# Fitting a nanobody to a hydrophobic sheet on GloC

How do you cover a patch of greasy side chains without stranding the polar groups around it? That is the problem posed by this site on hydroxyacylglutathione hydrolase GloC, from a Candidatus Acetothermia bacterium. Its strands display phenylalanines, valines and a methionine, alongside charged residues and loops with exposed backbone.

Target sequence: MVFQVLETPGHTPGSVTFKSGGMLFTGDTLFAGSCGRTDFPGGDWRAMLASLKRLYELPGEFKVYPGHEWTTTLGDERRTNCFMRQALDEA

Starting nanobody (VHH): QVQLQESGGGLVQAGGSLRLSCKASGIIFRNYLMTWYRQAPGKERELVALIFPRGGPATVDSVKGRFTISRDNVQNTVYLEMNNLKPEDTAVYYCNAFSLSSRDSYWGQGTQVTVSS

Predicted complex (target, then binder):
Amino acid sequence: MVFQVLETPGHTPGSVTFKSGGMLFTGDTLFAGSCGRTDFPGGDWRAMLASLKRLYELPGEFKVYPGHEWTTTLGDERRTNCFMRQALDEA
Amino acid sequence: QVQLQESGGGLVQAGGSLRLSCKASGIIFRNYLMTWYRQAPGKERELVALIFPRGGPATVDSVKGRFTISRDNVQNTVYLEMNNLKPEDTAVYYCNAFSLSSRDSYWGQGTQVTVSS
């Protein structure tokens, strides 16, 4: 089984999400109930919103492994993550 | 010439520990996403753990709490600390380096881990 790399900029211009099977390794893009900071050099809030929308729109269910903190599921974040909901409205 | 060299495999009894290393040369290591995969006989190669260039380690559920990935960007080495090993962990373990910028991908030749009951 091979992996896919999704470009998910926002925290940095080069931020990516690593997708393998039913797993997403979201680095500093998506966290349980939150998302990565965009106020450091290279950060871009509009890019983060577009990236979160891209993740929202992935078909199916994924276990989400952020770069640190708790694991979660994409289904849970679609329902409850205010930044993902904002991305859907504004991106 | 890019080269990834895995080491640290071997035979260990169930419940034991091993530490795998993968030393990289010929790349700007700090810019690479590093991944450990494994392949048991008769099975497809599967992801075990990965670590982003600036941290962000993660392990799959089947090894969560038992395996830890880390990297040393001075020594150009990624590690897999494996504890409480089980017979189902028996496999050839492969290191992969993936450039987030160029999308180049490199594989090591693998190191055998055998866990006896």

Numbering is sequential along each chain and follows no antibody scheme. However plausible they look, all structures and binding effects here are computed, not measured.

The nanobody begins with L33, L47 and L50 against target F18, and L47, L50, F52 and A58 against target F25. From CDR3, its third binding loop, F98 meets target F3 and V5, while L100 meets target V16. Binder D61 and R103 form salt bridges with target K63 and E7, respectively. Each round edits the template, meaning the best nanobody so far, and is compared with it.

## Round 1: P57N

Problem: What happens when a rigid CDR2 proline becomes asparagine?

Solution: P57N is predicted to bind worse, so the template stands. The proline only grazes target P66 and G67. The variant cannot be placed confidently on the target, which leaves the cause unclear.

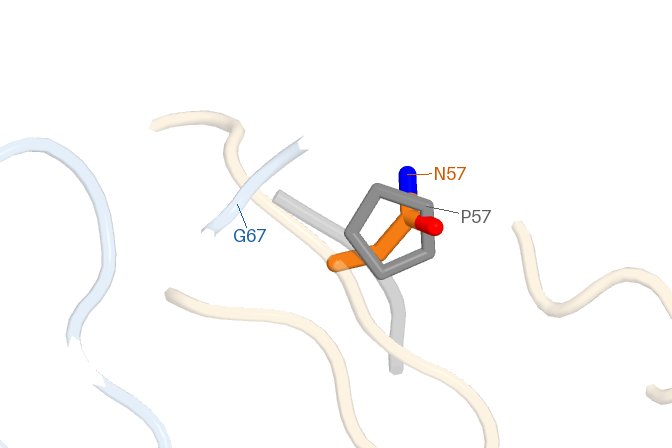
P57N beside target G67, with the old side chain gray, the new one orange and the target blue. These views use one predicted model apiece and draw its polar contacts as dashes; only those that persist from model to model count as bonds in the text.

## Round 2: F52Y+R54Y

Problem: How does CDR2 fare with a pair of tyrosines?

Solution: F52Y+R54Y is predicted to bind worse and is dropped. Binder F52 rests on target V16, F25 and G27, while R54 just brushes target T12. Burying a new hydroxyl at position 52 may be costly, but the variant has no reliable pose and neither edit is isolated.

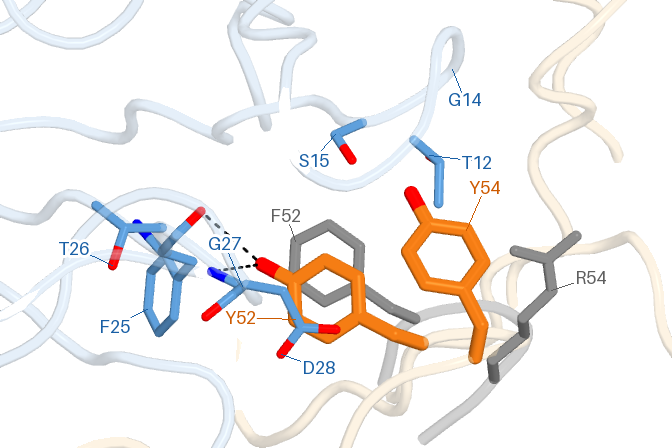
F52Y+R54Y with target T12, F25, G27 and their neighbours.

## Round 3: L33S+L100I

Problem: What about serine in CDR1 and isoleucine in CDR3, each replacing leucine?

Solution: Predicted binding is far worse with L33S+L100I, and both leucines stay. Binder L33 covers target F18, and L100 covers target V16. Serine removes nonpolar surface and isoleucine moves a branch toward the backbone. Either could loosen the fit, though the variant's placement is too uncertain to tell.

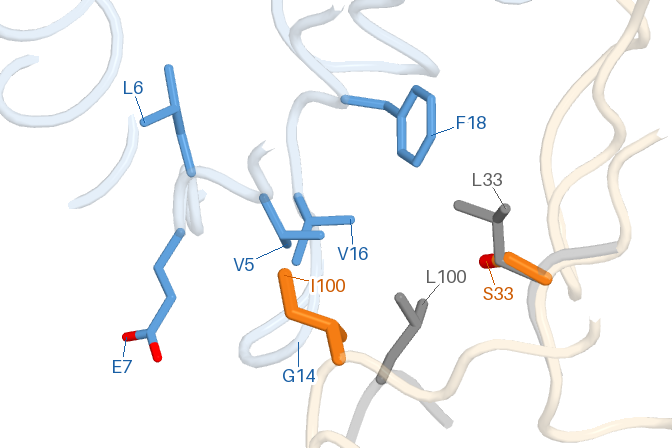
L33S+L100I laid onto the template's pose, near target V5, V16 and F18.

## Round 4: R54E+F98Y

Problem: What comes of reversing a charge in CDR2 while adding a hydroxyl in CDR3?

Solution: R54E+F98Y is predicted to bind better and becomes the template. Binder R54 skims target T12, whereas E54 has no steady partner. Y98 sits against target F3 and V5 just as phenylalanine does, so the aromatic packing survives. These contacts do not explain the gain or show which edit supplies it.

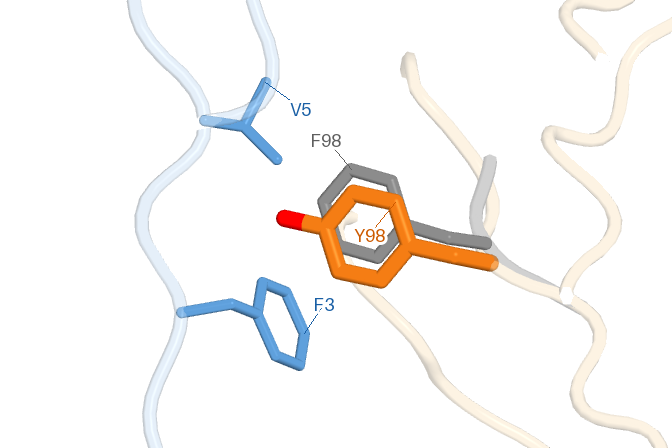
F98Y with target F3 and V5.

## Round 5: L50M

Problem: How does methionine compare with leucine at CDR2 position 50?

Solution: L50M is predicted to bind far worse and is discarded. The leucine lies against target F18 and F25, and no dependable pose emerges with methionine. Both are hydrophobic, so shape probably matters: a longer, more flexible chain may fit these rings less snugly.

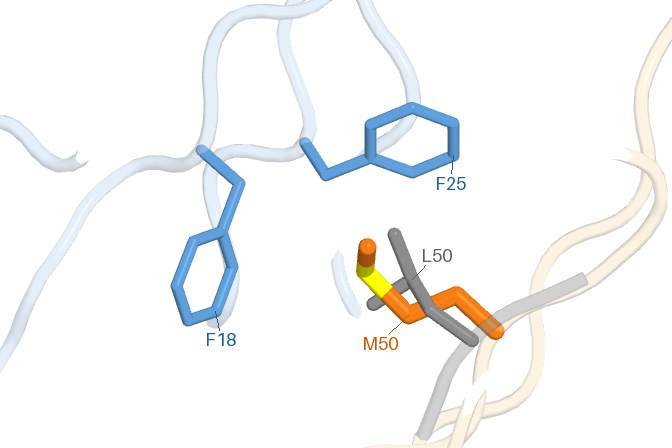
L50M with target F18 and F25.

## Round 6: Y98E

Problem: What does an acidic side chain do at CDR3 position 98?

Solution: With Y98E, the nanobody is predicted to bind far worse, so tyrosine remains. Its ring covers target F3 and V5, which offer a carboxylate nothing in exchange for lost water. That mismatch may be why the variant has no convincing placement.

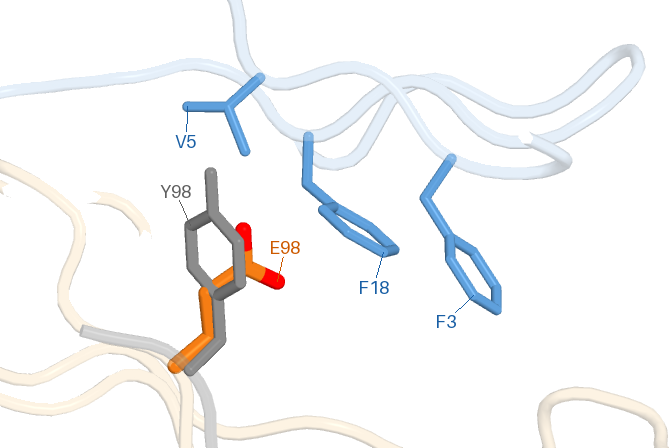
Y98E with target F3, V5 and F18.

## Round 7: L50M+P57F

Problem: What if CDR2 carries both methionine at 50 and phenylalanine at 57?

Solution: L50M+P57F is predicted to bind far worse and is set aside. The template has L50 on target F18 and F25 and P57 grazing target P66 and G67, but the variant's contacts are unresolved. Since L50M alone brings a large loss, we learn only that P57F does not rescue it.

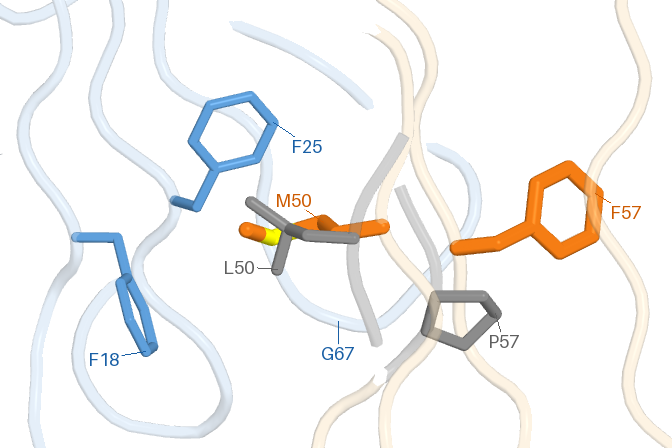
L50M+P57F with target F18, F25 and G67.

## Round 8: P57N

Problem: How does asparagine at 57 behave in a template carrying E54 and Y98?

Solution: This time P57N is predicted to bind better, and it is carried forward. Proline's faint contact with target P66 and G67 gives way to a backbone-to-backbone hydrogen bond with G67. Binder L47 also picks up contact with target F18, and A58 with target Y65.

Unlike proline, asparagine has a backbone NH and leaves the chain freer to adjust, which may allow the bond. The contrast with round 1 shows that an edit's effect can depend on the surrounding sequence.

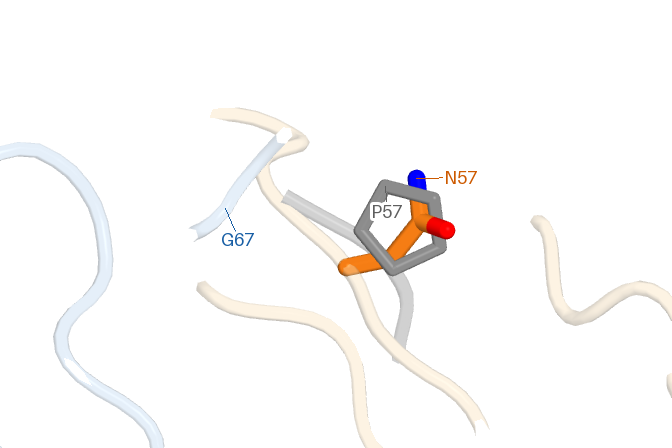
P57N with target G67.

## Round 9: N57L+Y98V

Problem: What follows when positions 57 and 98 both turn aliphatic?

Solution: N57L+Y98V is predicted to bind far worse, leaving the template unchanged. L57 keeps the backbone bond to target G67, but V98 touches target F3 without reaching V5. Binder F52 also loses target F25. New contacts from binder Y37 to target S20 and binder R103 to target V5 apparently cannot compensate. Valine may be too small, though the edits are not separated.

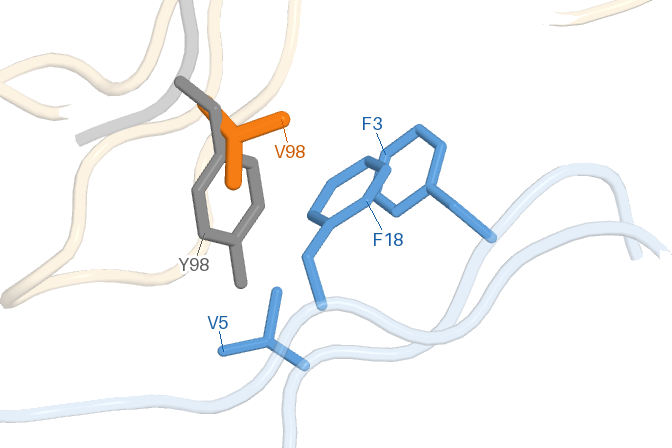
Y98V with target F3, V5 and F18.

## Round 10: F52L

Problem: What is the effect of trading the CDR2 phenylalanine for leucine?

Solution: F52L makes predicted binding far worse and is not kept. The ring spans target V16, F25 and G27, while the leucine variant has no trustworthy pose. A broad, flat face is probably needed to bridge those residues.

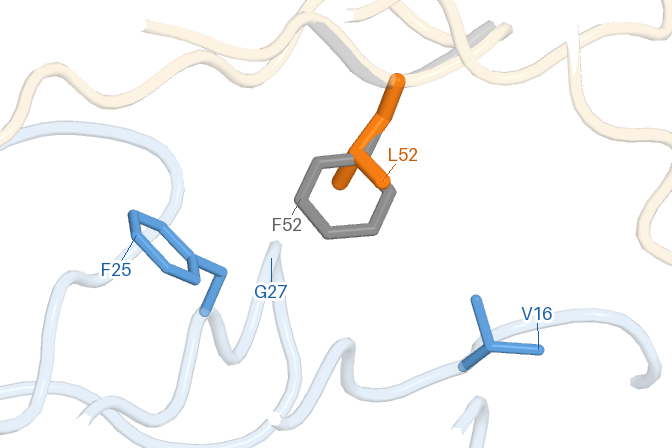
F52L laid onto the template's pose, with target V16, F25 and G27.

## Round 11: L50F

Problem: How does an aromatic ring fare at position 50?

Solution: L50F is predicted to bind far worse, so leucine stays. Its partners, target F18 and F25, might seem to invite another ring, yet the variant cannot be positioned with confidence. The space may be too tight for phenylalanine.

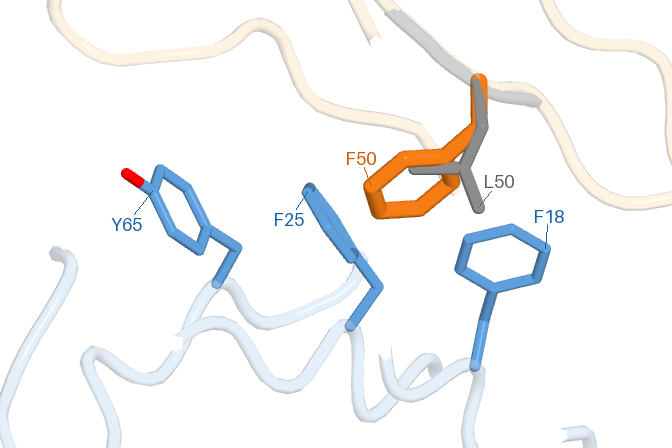
L50F laid onto the template's pose, with target F18, F25 and Y65.

## Round 12: L33I

Problem: What changes when the CDR1 leucine becomes its isomer?

Solution: The L33I variant is predicted to bind worse and is dropped. Isoleucine retains the contact with target F18, but binder F52 loses target V16. Branching nearer the backbone may disturb the neighbouring packing.

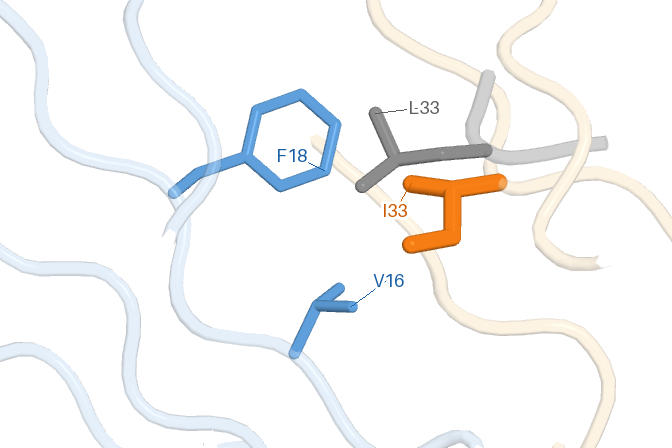
L33I with target V16 and F18.

## Round 13: L100M

Problem: What does a longer, unbranched chain do at CDR3 position 100?

Solution: L100M is predicted to bind worse, and the template holds. Methionine keeps leucine's contact with target V16 and also reaches target S15. Touching more need not help, perhaps because a flexible chain pays more to be held still.

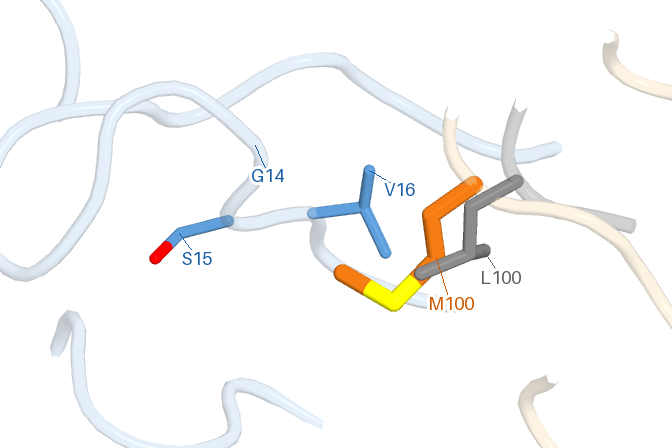
L100M with target G14, S15 and V16.

## Round 14: L50I

Problem: How does isoleucine compare with leucine at position 50?

Solution: L50I is predicted to bind better and joins the template. Both side chains meet target F18 and F25, so the partners alone do not explain the gain. Given the methionine and phenylalanine results, this spot seems to suit a compact, branched hydrophobe, with isoleucine perhaps the closer fit.

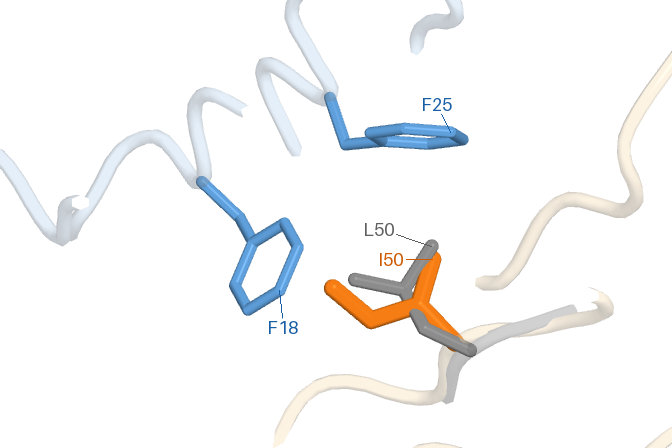
L50I with target F18 and F25.

## Round 15: N57P

Problem: What happens if proline returns to position 57?

Solution: Predicted binding is worse with N57P, so asparagine remains. The backbone hydrogen bond to target G67 fades to a glancing touch. This mirrors round 8 and supports the idea that the bond contributes.

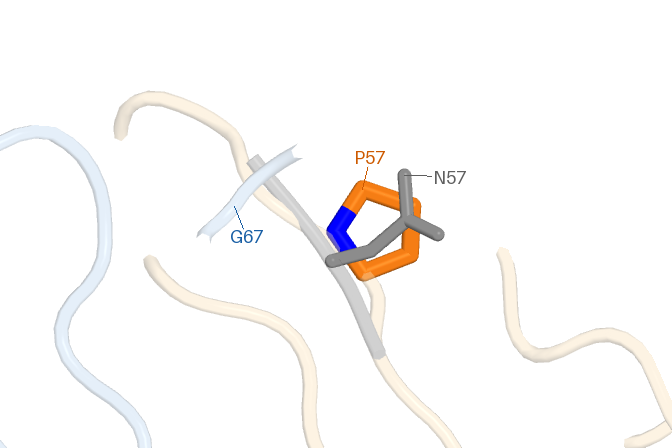
N57P with target G67.

## Round 16: I50L+Y98R

Problem: What results from restoring leucine at 50 and placing arginine at 98?

Solution: I50L+Y98R is predicted to bind far worse and is discarded. I50 sits on target F18 and F25, and Y98 on target F3 and V5, but the variant yields no reliable pose. It differs from the round 8 template only by arginine, which suggests that positive charge also suits this nonpolar patch poorly.

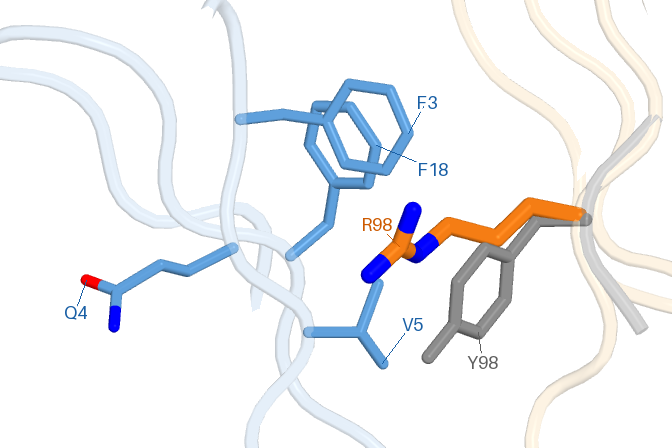
Y98R laid onto the template's pose, with target F3, Q4, V5 and F18.

## Round 17: I50L+Y98W

Problem: And if leucine at 50 is paired with tryptophan at 98?

Solution: I50L+Y98W is also predicted to bind far worse, and neither edit is kept. The packing of binder 50 on target F18 and F25, and of 98 on target F3 and V5, can no longer be modelled confidently. Since L50 permits a pose in round 8, tryptophan's bulk is the likelier obstacle.

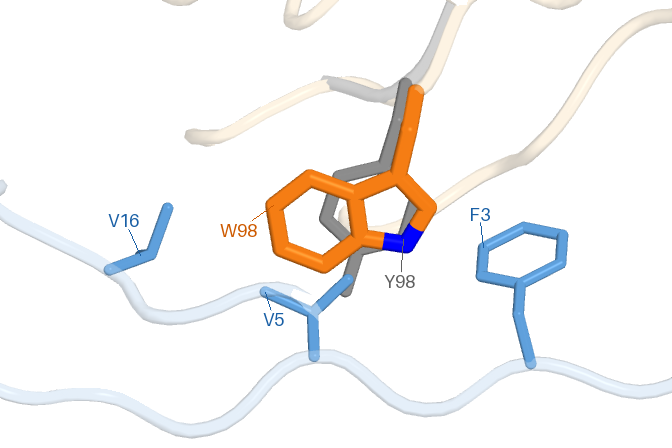
Y98W with target F3, V5 and V16.

## Round 18: N57Y+Y98R

Problem: How does tyrosine at 57 combine with arginine at 98?

Solution: N57Y+Y98R is predicted to bind far worse, so the template stands. Without a dependable pose, neither the bond from binder 57 to target G67 nor the packing of 98 on target F3 and V5 can be confirmed. Arginine is again a suspect, but N57Y may contribute.

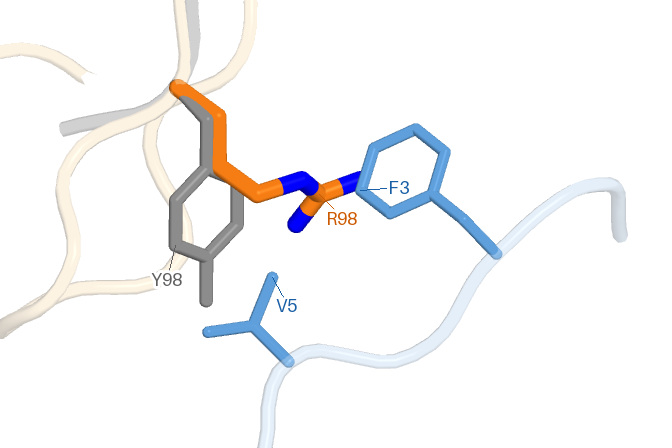
Y98R laid onto the template's pose, with target F3 and V5.

## Round 19: N57E

Problem: What does a negative charge do at position 57?

Solution: N57E is predicted to bind worse and is not adopted. Glutamate makes the same backbone bond to target G67 as asparagine, so that contact does not explain the loss. The side chain's charge or length may matter too.

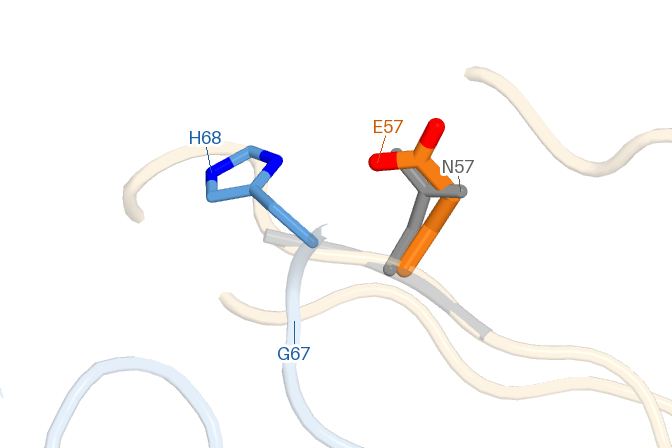
N57E with target G67 and H68.

## The resulting design

The best design is the round 14 template, carrying L50I+R54E+P57N+F98Y. It is predicted to bind far better than the start, with moderate confidence in the modelled interface.

Final sequence: QVQLQESGGGLVQAGGSLRLSCKASGIIFRNYLMTWYRQAPGKERELVAIIFPEGGNATVDSVKGRFTISRDNVQNTVYLEMNNLKPEDTAVYYCNAYSLSSRDSYWGQGTQVTVSS

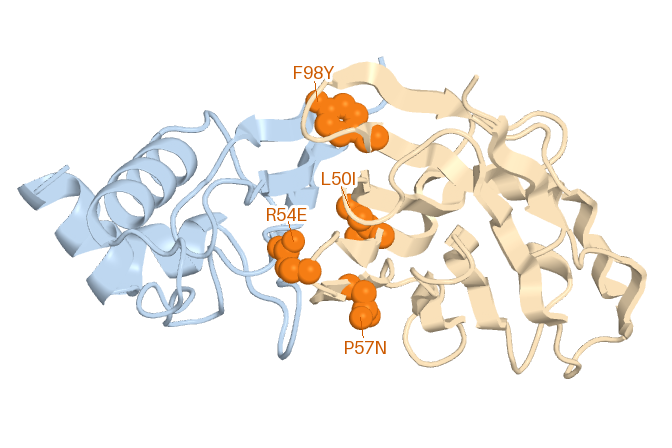
The whole final complex, with the target pale blue, the binder pale orange and side chains that differ from the start as orange spheres.

## What this target wants from a binder

The predictions favor a closely fitted hydrophobic core. Binder L33, T35, L47 and I50 gather on target F18, while L47, I50, F52 and A58 cover target F25 and V60 meets target M23. Among the residues tried, they prefer isoleucine at 50, phenylalanine at 52, and leucine at 33 and at 100, the latter against target V16. Over target F3 and V5, they favor a single aromatic ring at binder 98, which is tyrosine in the best design.

Around that core, the favored design keeps the salt bridges from binder D61 to target K63 and binder R103 to target E7, though neither is tested by an edit. Once binder E54 and Y98 are present, asparagine is preferred at 57, with its backbone bonded to target G67. E54 itself ends up near the like-charged target D28, so its own value is uncertain.

The predictions argue against charge or a marked change of size at binder 98, methionine or phenylalanine at 50, and losing the ring at 52. Greasiness alone is not enough here: the same leucine-to-isoleucine edit is predicted to help at 50 and hurt at 33, so each side chain's shape has to match its own spot on the target.